# A helical minibinder against thiopurine S-methyltransferase

The surface covered by the binder on thiopurine S-methyltransferase from Pseudomonadota was made mostly of loops and short stretches of helix, with nonpolar patches lying between charged side chains. Everything said here about structures, contacts and outcomes comes from computational prediction, and none of it was measured.

Target sequence: MQHDFWHDKWKTNSIGFHQNQPHTLLTKYFPYLNLAKGATIFVPLCGKSLDINWLIEQGYHVIGIDLSPIAIQDLILDLGLTFQEAKIGHLTHFQHTQIDLFVGDFFELTAAQIGKIDAIYDRAALIALPEQMRTSYTQHLLKITNQAPQLLISLDYDQNLLAGPPFSVPEYELAAHYASYYDIKLLASNTENLKGKLTAYEHAWCLSKHSTND

Starting binder, 68 residues: MSKKEFEFLLEVAEYIKKLAKERGLDEDDTKFIILFILYDYNKKGYTDFEKEKDKIKKDFEEYIELYQ

The binder's first helix lay across target P69 and I70. Its second ran from target K48 past L45 and A128 to L67 and D105, and its third reached target P165 and K195. Each design was compared with the template, meaning the best design up to that point. Residues below belong to the binder unless marked as the target's.

## The first helix and the central loops

Design 1 made K17→H in helix 1, where the lysine had rested on target I70 and formed a salt bridge with target D74. The mutation was predicted to be severely damaging, and the binder could no longer be placed reliably. Histidine is shorter and mostly uncharged, so it probably could not sustain the salt bridge.

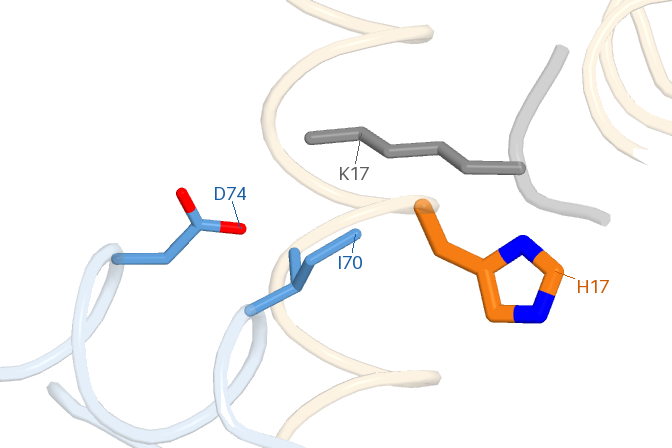
K17→H laid onto the template's pose near target I70 and D74, with the old side chain gray, the new one orange and target residues blue. Only one of the repeated predictions is pictured each time, with dashes for its possible hydrogen bonds; the text counts only contacts that most of the models share.

Design 2 carried K31→R + F32→Y in helix 2. K31 had hydrogen-bonded to the backbone of target G47, and F32 had sat among target A124, I127, A128, P165 and P166. The modelled interaction got stronger, and this became the template. R31 bonded to the backbones of target L45 and A124, Y32 kept target A128 and both prolines, and M1 lost a backbone bond to target H90. Arginine's several hydrogen-bond donors may suit a site lined with backbone carbonyls, although neither mutation was tested alone.

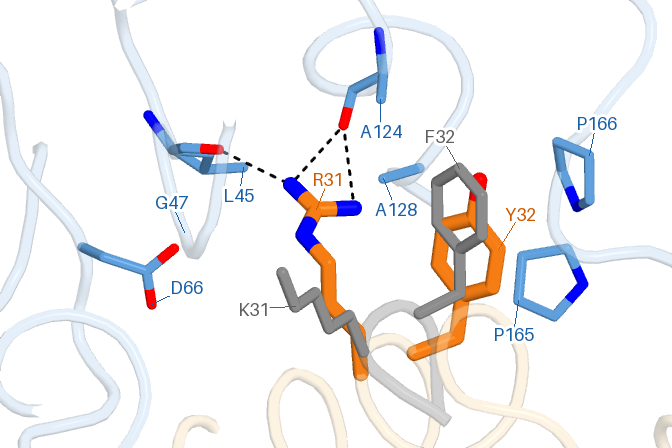
K31→R + F32→Y among target L45, G47, A124, A128, P165 and P166.

Design 3 combined K17→W + Y32→M + F36→D. K17 had paired with target D74, Y32 had covered target A128, P165 and P166, and F36 had touched target P130, P165 and F167. It underperformed by a wide margin in silico. W17 traded the salt bridge for a hydrogen bond to target N13, and D36 retained only target P130, whereas M32 kept the tyrosine's partners. The lost ion pair and a carboxylate on a nonpolar patch were both plausible causes.

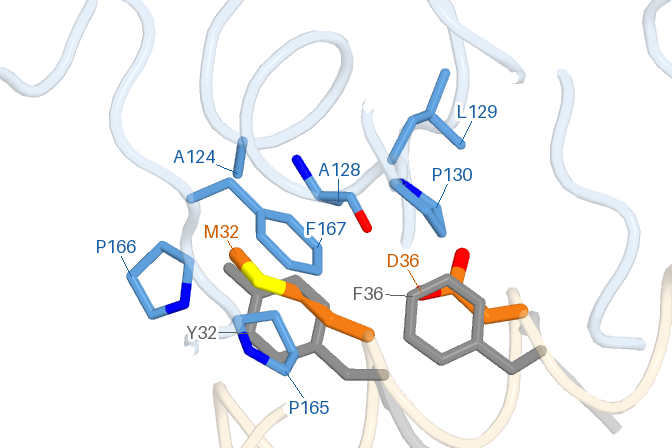
Y32→M + F36→D beside target A124, A128, P130, P165, P166 and F167.

Design 4 introduced M1→A + Y32→F. The backbone of M1 had bonded to target G89 and L91, while Y32 lay against target A128, P165 and P166. The pair was predicted to weaken binding greatly, and no dependable pose emerged. The contacts did not explain this well, since alanine can make the same backbone bonds and phenylalanine had filled position 32 at the start.

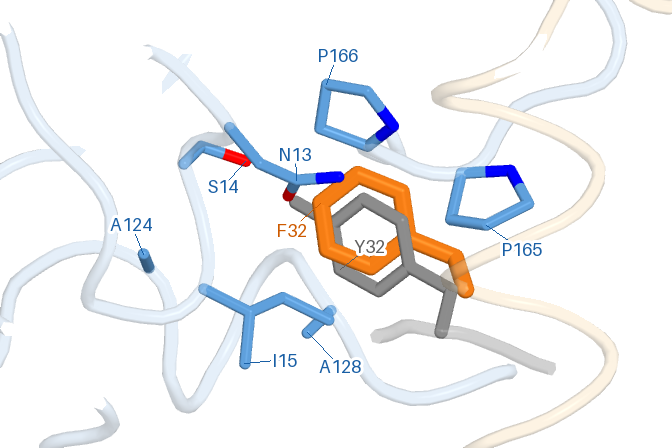
Y32→F with target N13, S14, I15, A128, P165 and P166.

In design 5, F36→V + Y67→E replaced two rings, on helices 2 and 3, that had both touched target P165 and F167. The modelled interaction became much weaker, leaving the binder's position uncertain. A small valine and a charged glutamate probably covered this nonpolar loop poorly.

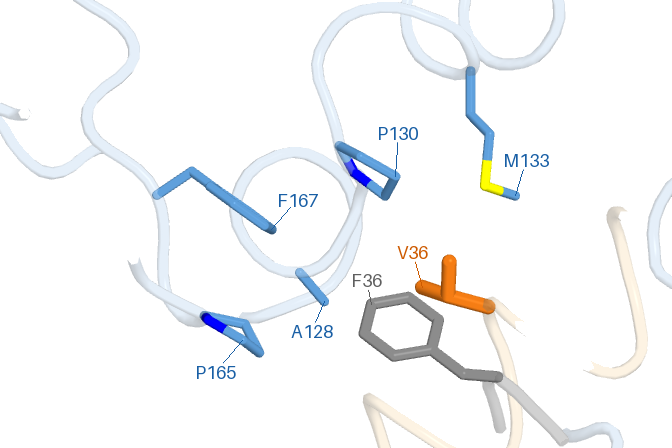
F36→V near target A128, P130, M133, P165 and F167.

Design 6 made L10→V + R31→F + F36→M + Y39→N. L10 had touched target P69 and I70, and R31 had bonded to the target backbone. F36 had met target P130, P165 and F167, and Y39 had nestled against target L67, F107 and M133. The combination was predicted to be highly damaging. V10 kept only target P69, and the other three new side chains merely grazed the surface, suggesting that helix 2 had lost both its polar anchor and much of its packing.

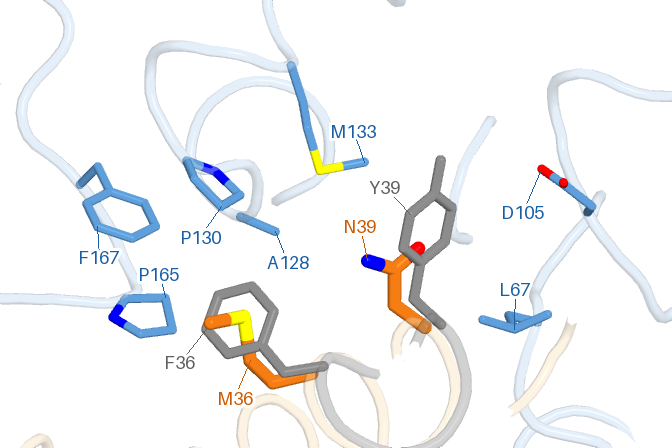
F36→M + Y39→N facing target L67, A128, P130, M133, P165 and F167.

## The N-terminus and the flanks of the site

Design 7 paired S2→W + F6→S. S2 had only brushed target K87, but F6 had been seated on target P69, T92 and V103. The design fell far short of the template in silico and had no trustworthy placement. Removing the ring from its largely nonpolar seat was a likely cause, though the added tryptophan could also have interfered.

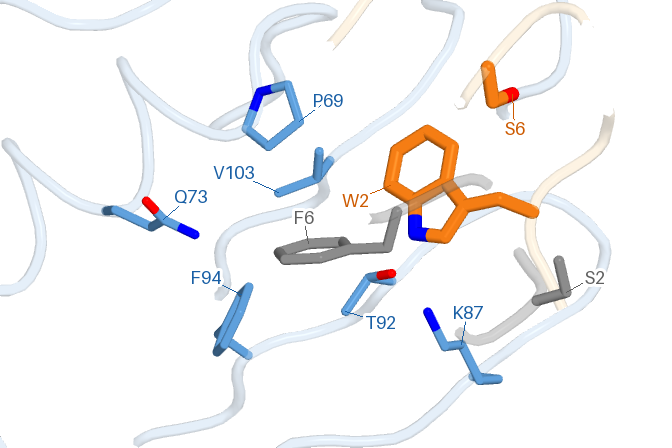
S2→W + F6→S near target P69, K87, T92 and V103.

Design 8 carried M1→R + D29→E + Y32→V + N42→W. M1 had bonded to target G89 and L91, and D29 had formed a salt bridge with target K195. Y32 had covered target A128, P165 and P166, and N42 had touched target L67 while bonding to target D105. Predicted binding weakened sharply. With four mutations and no settled pose, the loss could not be traced to one position.

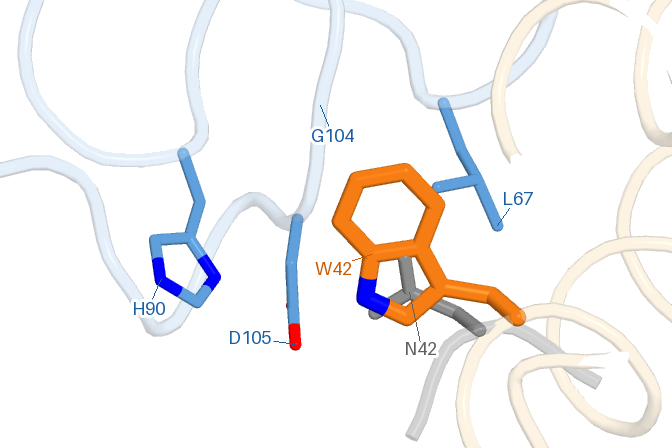
N42→W beside target L67, H90, G104 and D105.

Design 9, L10→D + R31→Q, changed the leucine lying on target P69 and I70 and the arginine bonded to target L45 and A124. It underperformed in silico. D10 touched only target P69, Q31 bonded to target K48 instead, and L35 slipped off target L45. Glutamine may have been too short to replace the arginine, and an acid at position 10 may have suited target I70 poorly.

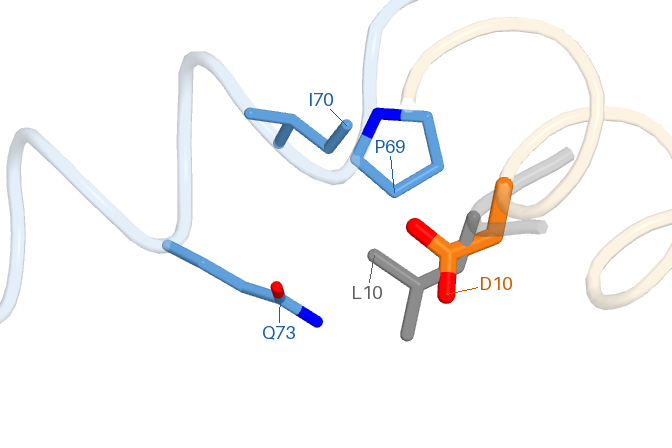
L10→D next to target P69, I70 and Q73.

## The second helix and its neighbours

Design 10 made the single mutation N42→Y, where the asparagine had touched target L67 and hydrogen-bonded to target D105. It was predicted to be advantageous and became the template. Y42 lay against target L67, D105 and E108 and bonded to E108. M1 regained target H90, although L35 lost target L45 and F36 lost target P130 and F167. The tyrosine probably helped by covering more surface while bringing a hydroxyl to the acidic rim.

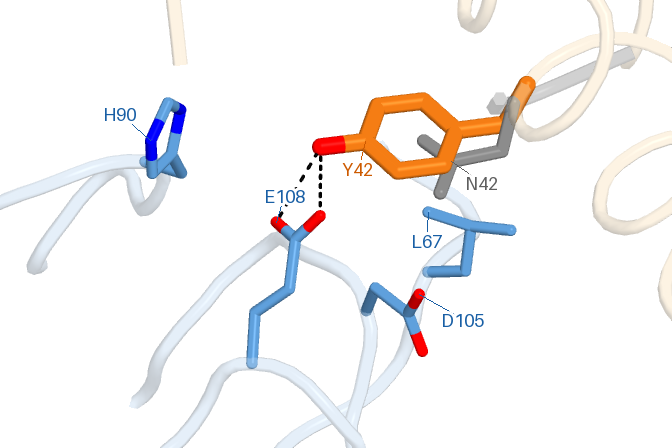
N42→Y with target L67, H90, D105 and E108.

Design 11 combined D40→E + Y42→L. D40 had made no consistent contact with the target, whereas Y42 had engaged target L67, D105 and E108. The modelled interaction grew far weaker, and the binder found no reliable seat. Losing the tyrosine's hydrogen bond may have contributed, but an indirect effect of E40 could not be separated from it.

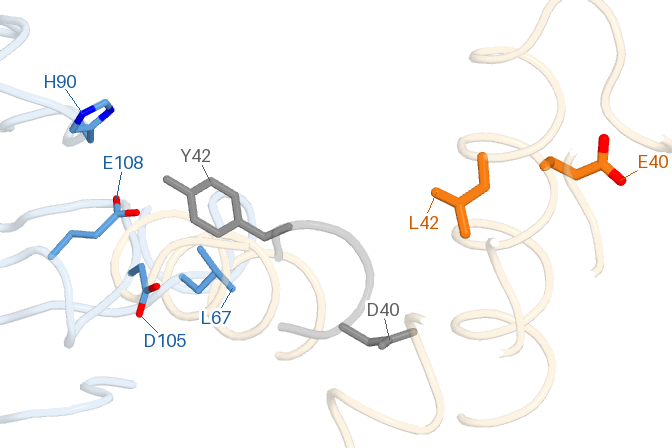
D40→E + Y42→L laid onto the template's pose near target L67, H90, D105 and E108.

Design 12 introduced F6→Q + D29→E + Y39→I + Y63→V. F6 had sat on target P69, T92 and V103, and D29 had paired with target K195. Y39 had touched target L67 and F107 and bonded to the backbone of target F106, while Y63 had leaned on target P165. The set was predicted to be very damaging, with no well-defined complex. Taking an aromatic ring from each helix probably removed too much packing at once.

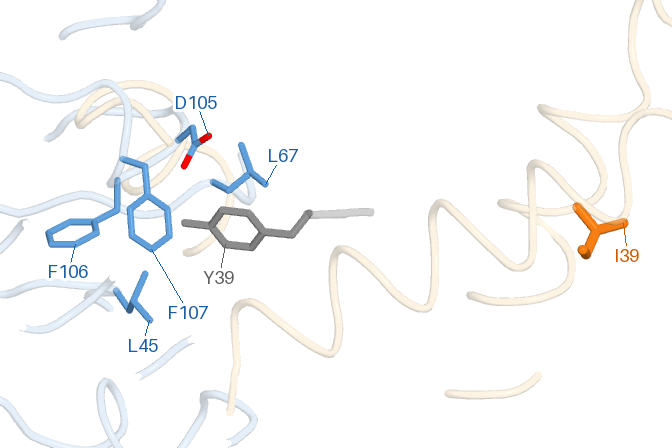
Y39→I laid onto the template's pose among target L45, L67, F106 and F107.

Design 13 tested L35→I alone, at a leucine in only light contact with target L45, A128 and L129. This was predicted to weaken binding. I35 grazed just target A128 and L129, while F6 lost target T92 and Y67 lost target A163. Branching close to the backbone may have shifted the helix in this template, though such faint contacts explained little.

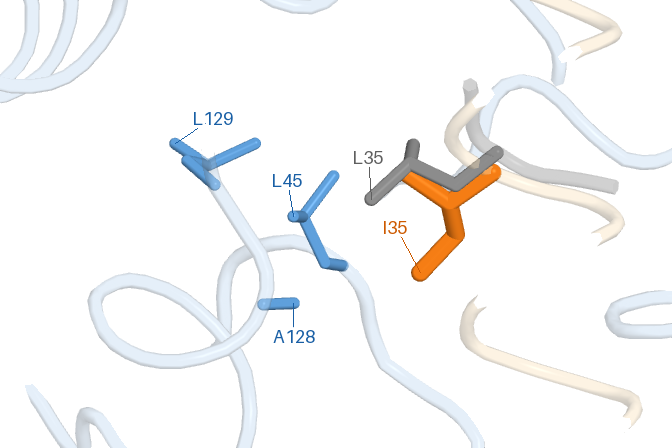
L35→I beside target L45, A128 and L129.

Design 14 carried D29→L + R31→E + L38→F + Y63→W. D29 had paired with target K195, R31 had bonded to target L45 and A124, L38 had rested on target L67 and S68, and Y63 had touched target P165. It underperformed heavily in silico, and its pose was unresolved. Leucine cannot form a salt bridge, glutamate cannot normally donate hydrogen bonds to carbonyls, and the larger rings may have crowded the interface.

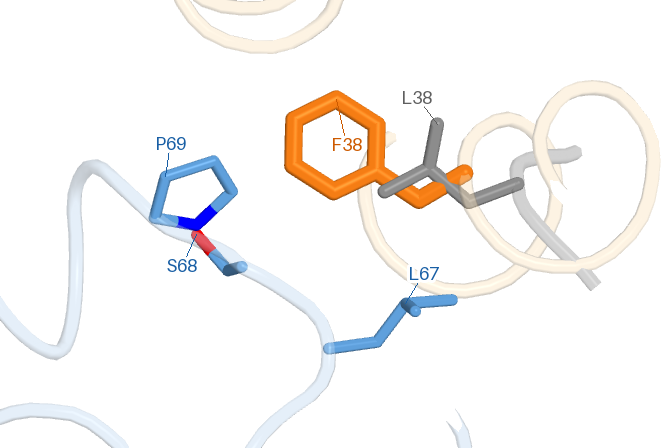
L38→F against target L67, S68 and P69.

## The ridge between the first two helices

Design 15 made L9→F + A13→F + Y39→L + Y67→V. L9 had touched target L67 and P69, and A13 had faced target I70. Y39 had engaged target L67, F106 and F107, and Y67 had covered target A163, G164 and P165. The modelled interaction weakened drastically, and no convincing arrangement remained. Added bulk on helix 1, the loss of two tyrosines, or both could have been responsible.

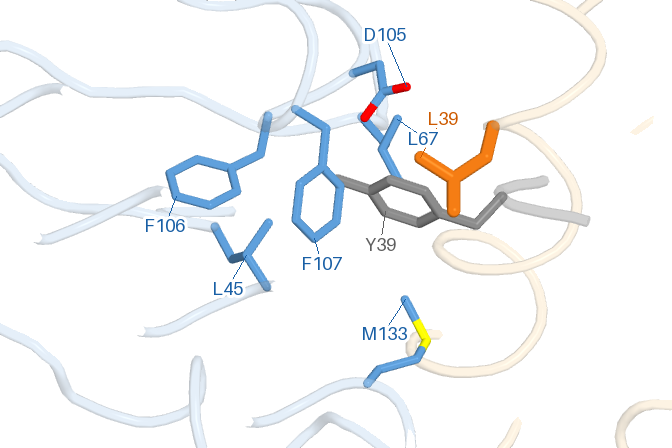
Y39→L among target L45, L67, F106, F107 and M133.

Design 16 combined L9→N + I34→E + Y42→L + L66→N. L9 had lain on target L67 and P69, and Y42 on target L67, D105 and E108. I34 and L66 had only skimmed target S68 and A163, respectively. The design outperformed the template in silico and replaced it. E34 packed against and hydrogen-bonded to target S68, N66 settled on target A163, and R31 gained a salt bridge with target D66. N9 kept target P69, and L42 kept target L67 and D105. The new polar contacts may have driven the gain. Y42→L had also been part of design 11, so its effect apparently depended on the accompanying mutations, or E40 had caused that loss.

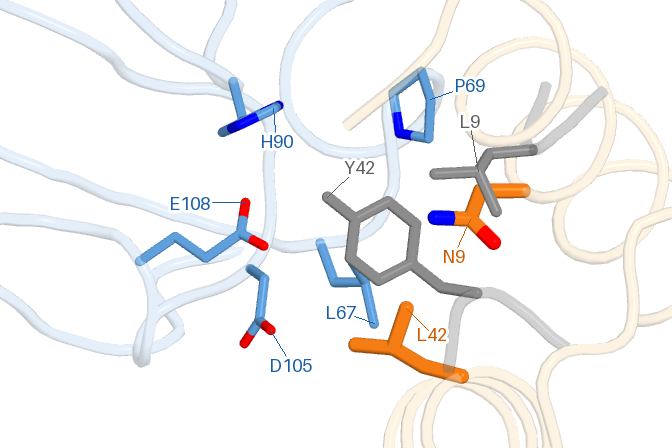
L9→N + Y42→L near target L67, P69, H90, D105 and E108.

Design 17 introduced M1→V + L10→K + L35→I. M1 had bonded to the backbone of target H90 and touched target V103 and G104, L10 had covered target P69 and I70, and L35 had met target L45. The mutations were predicted to strengthen binding, and all were kept. V1 preserved the bond to target H90 and added a backbone bond to target E108. K10 retained both of the leucine's partners, presumably through its long aliphatic stem, and I35 touched target L45 and A128. D28 also gained a salt bridge with target R123. Since L35→I alone had underperformed, either its surroundings now suited it or the other mutations outweighed its cost.

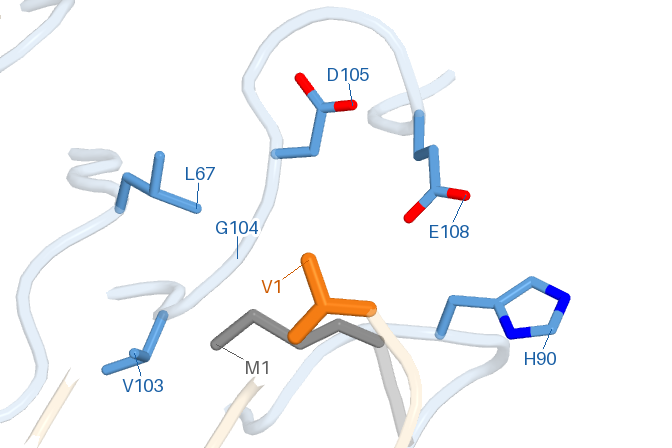
M1→V beside target H90, V103, G104 and E108.

## The interface as a whole

Design 17 was the best overall and far outperformed the starting binder in silico. It carried M1→V + L9→N + L10→K + K31→R + F32→Y + I34→E + L35→I + N42→L + L66→N.

Final binder: VSKKEFEFNKEVAEYIKKLAKERGLDEDDTRYIEIFILYDYLKKGYTDFEKEKDKIKKDFEEYIENYQ

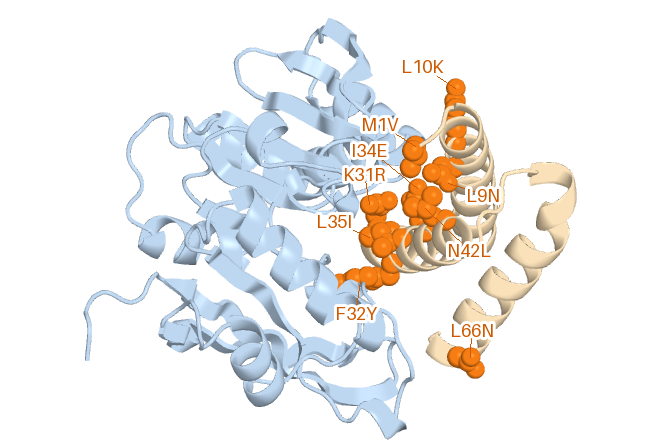
The whole final complex, with the target pale blue, the binder pale orange and side chains that differ from the start as orange spheres.

The predictions favored an aromatic core on helix 2: Y32 against target A128, P165 and P166, F36 against target P130, P165 and F167, and Y39 against target L67, F107 and M133. Aliphatic residues at 35, 38 and 42 filled in around it, with F6 on target P69 and V103, and Y63 and Y67 along the edge. Every design that replaced a ring at 6, 32, 36, 39, 63 or 67 with a nonaromatic side chain did much worse, although each also carried other mutations.

Around that core, the models preferred lysine at 17 for target D74, arginine at 31 for target D66 and the nearby backbone, aspartate at 29 for target K195, and glutamate at 34 for target S68. Of these, only position 17 was tested alone. Position 10 accommodated leucine or lysine, both long enough to reach target I70, and position 42 accommodated tyrosine or, in one combination, leucine. The predictions argued against removing the positive charge at 17 or 31, shrinking the core rings, and placing acids against the target's proline-rich nonpolar patches.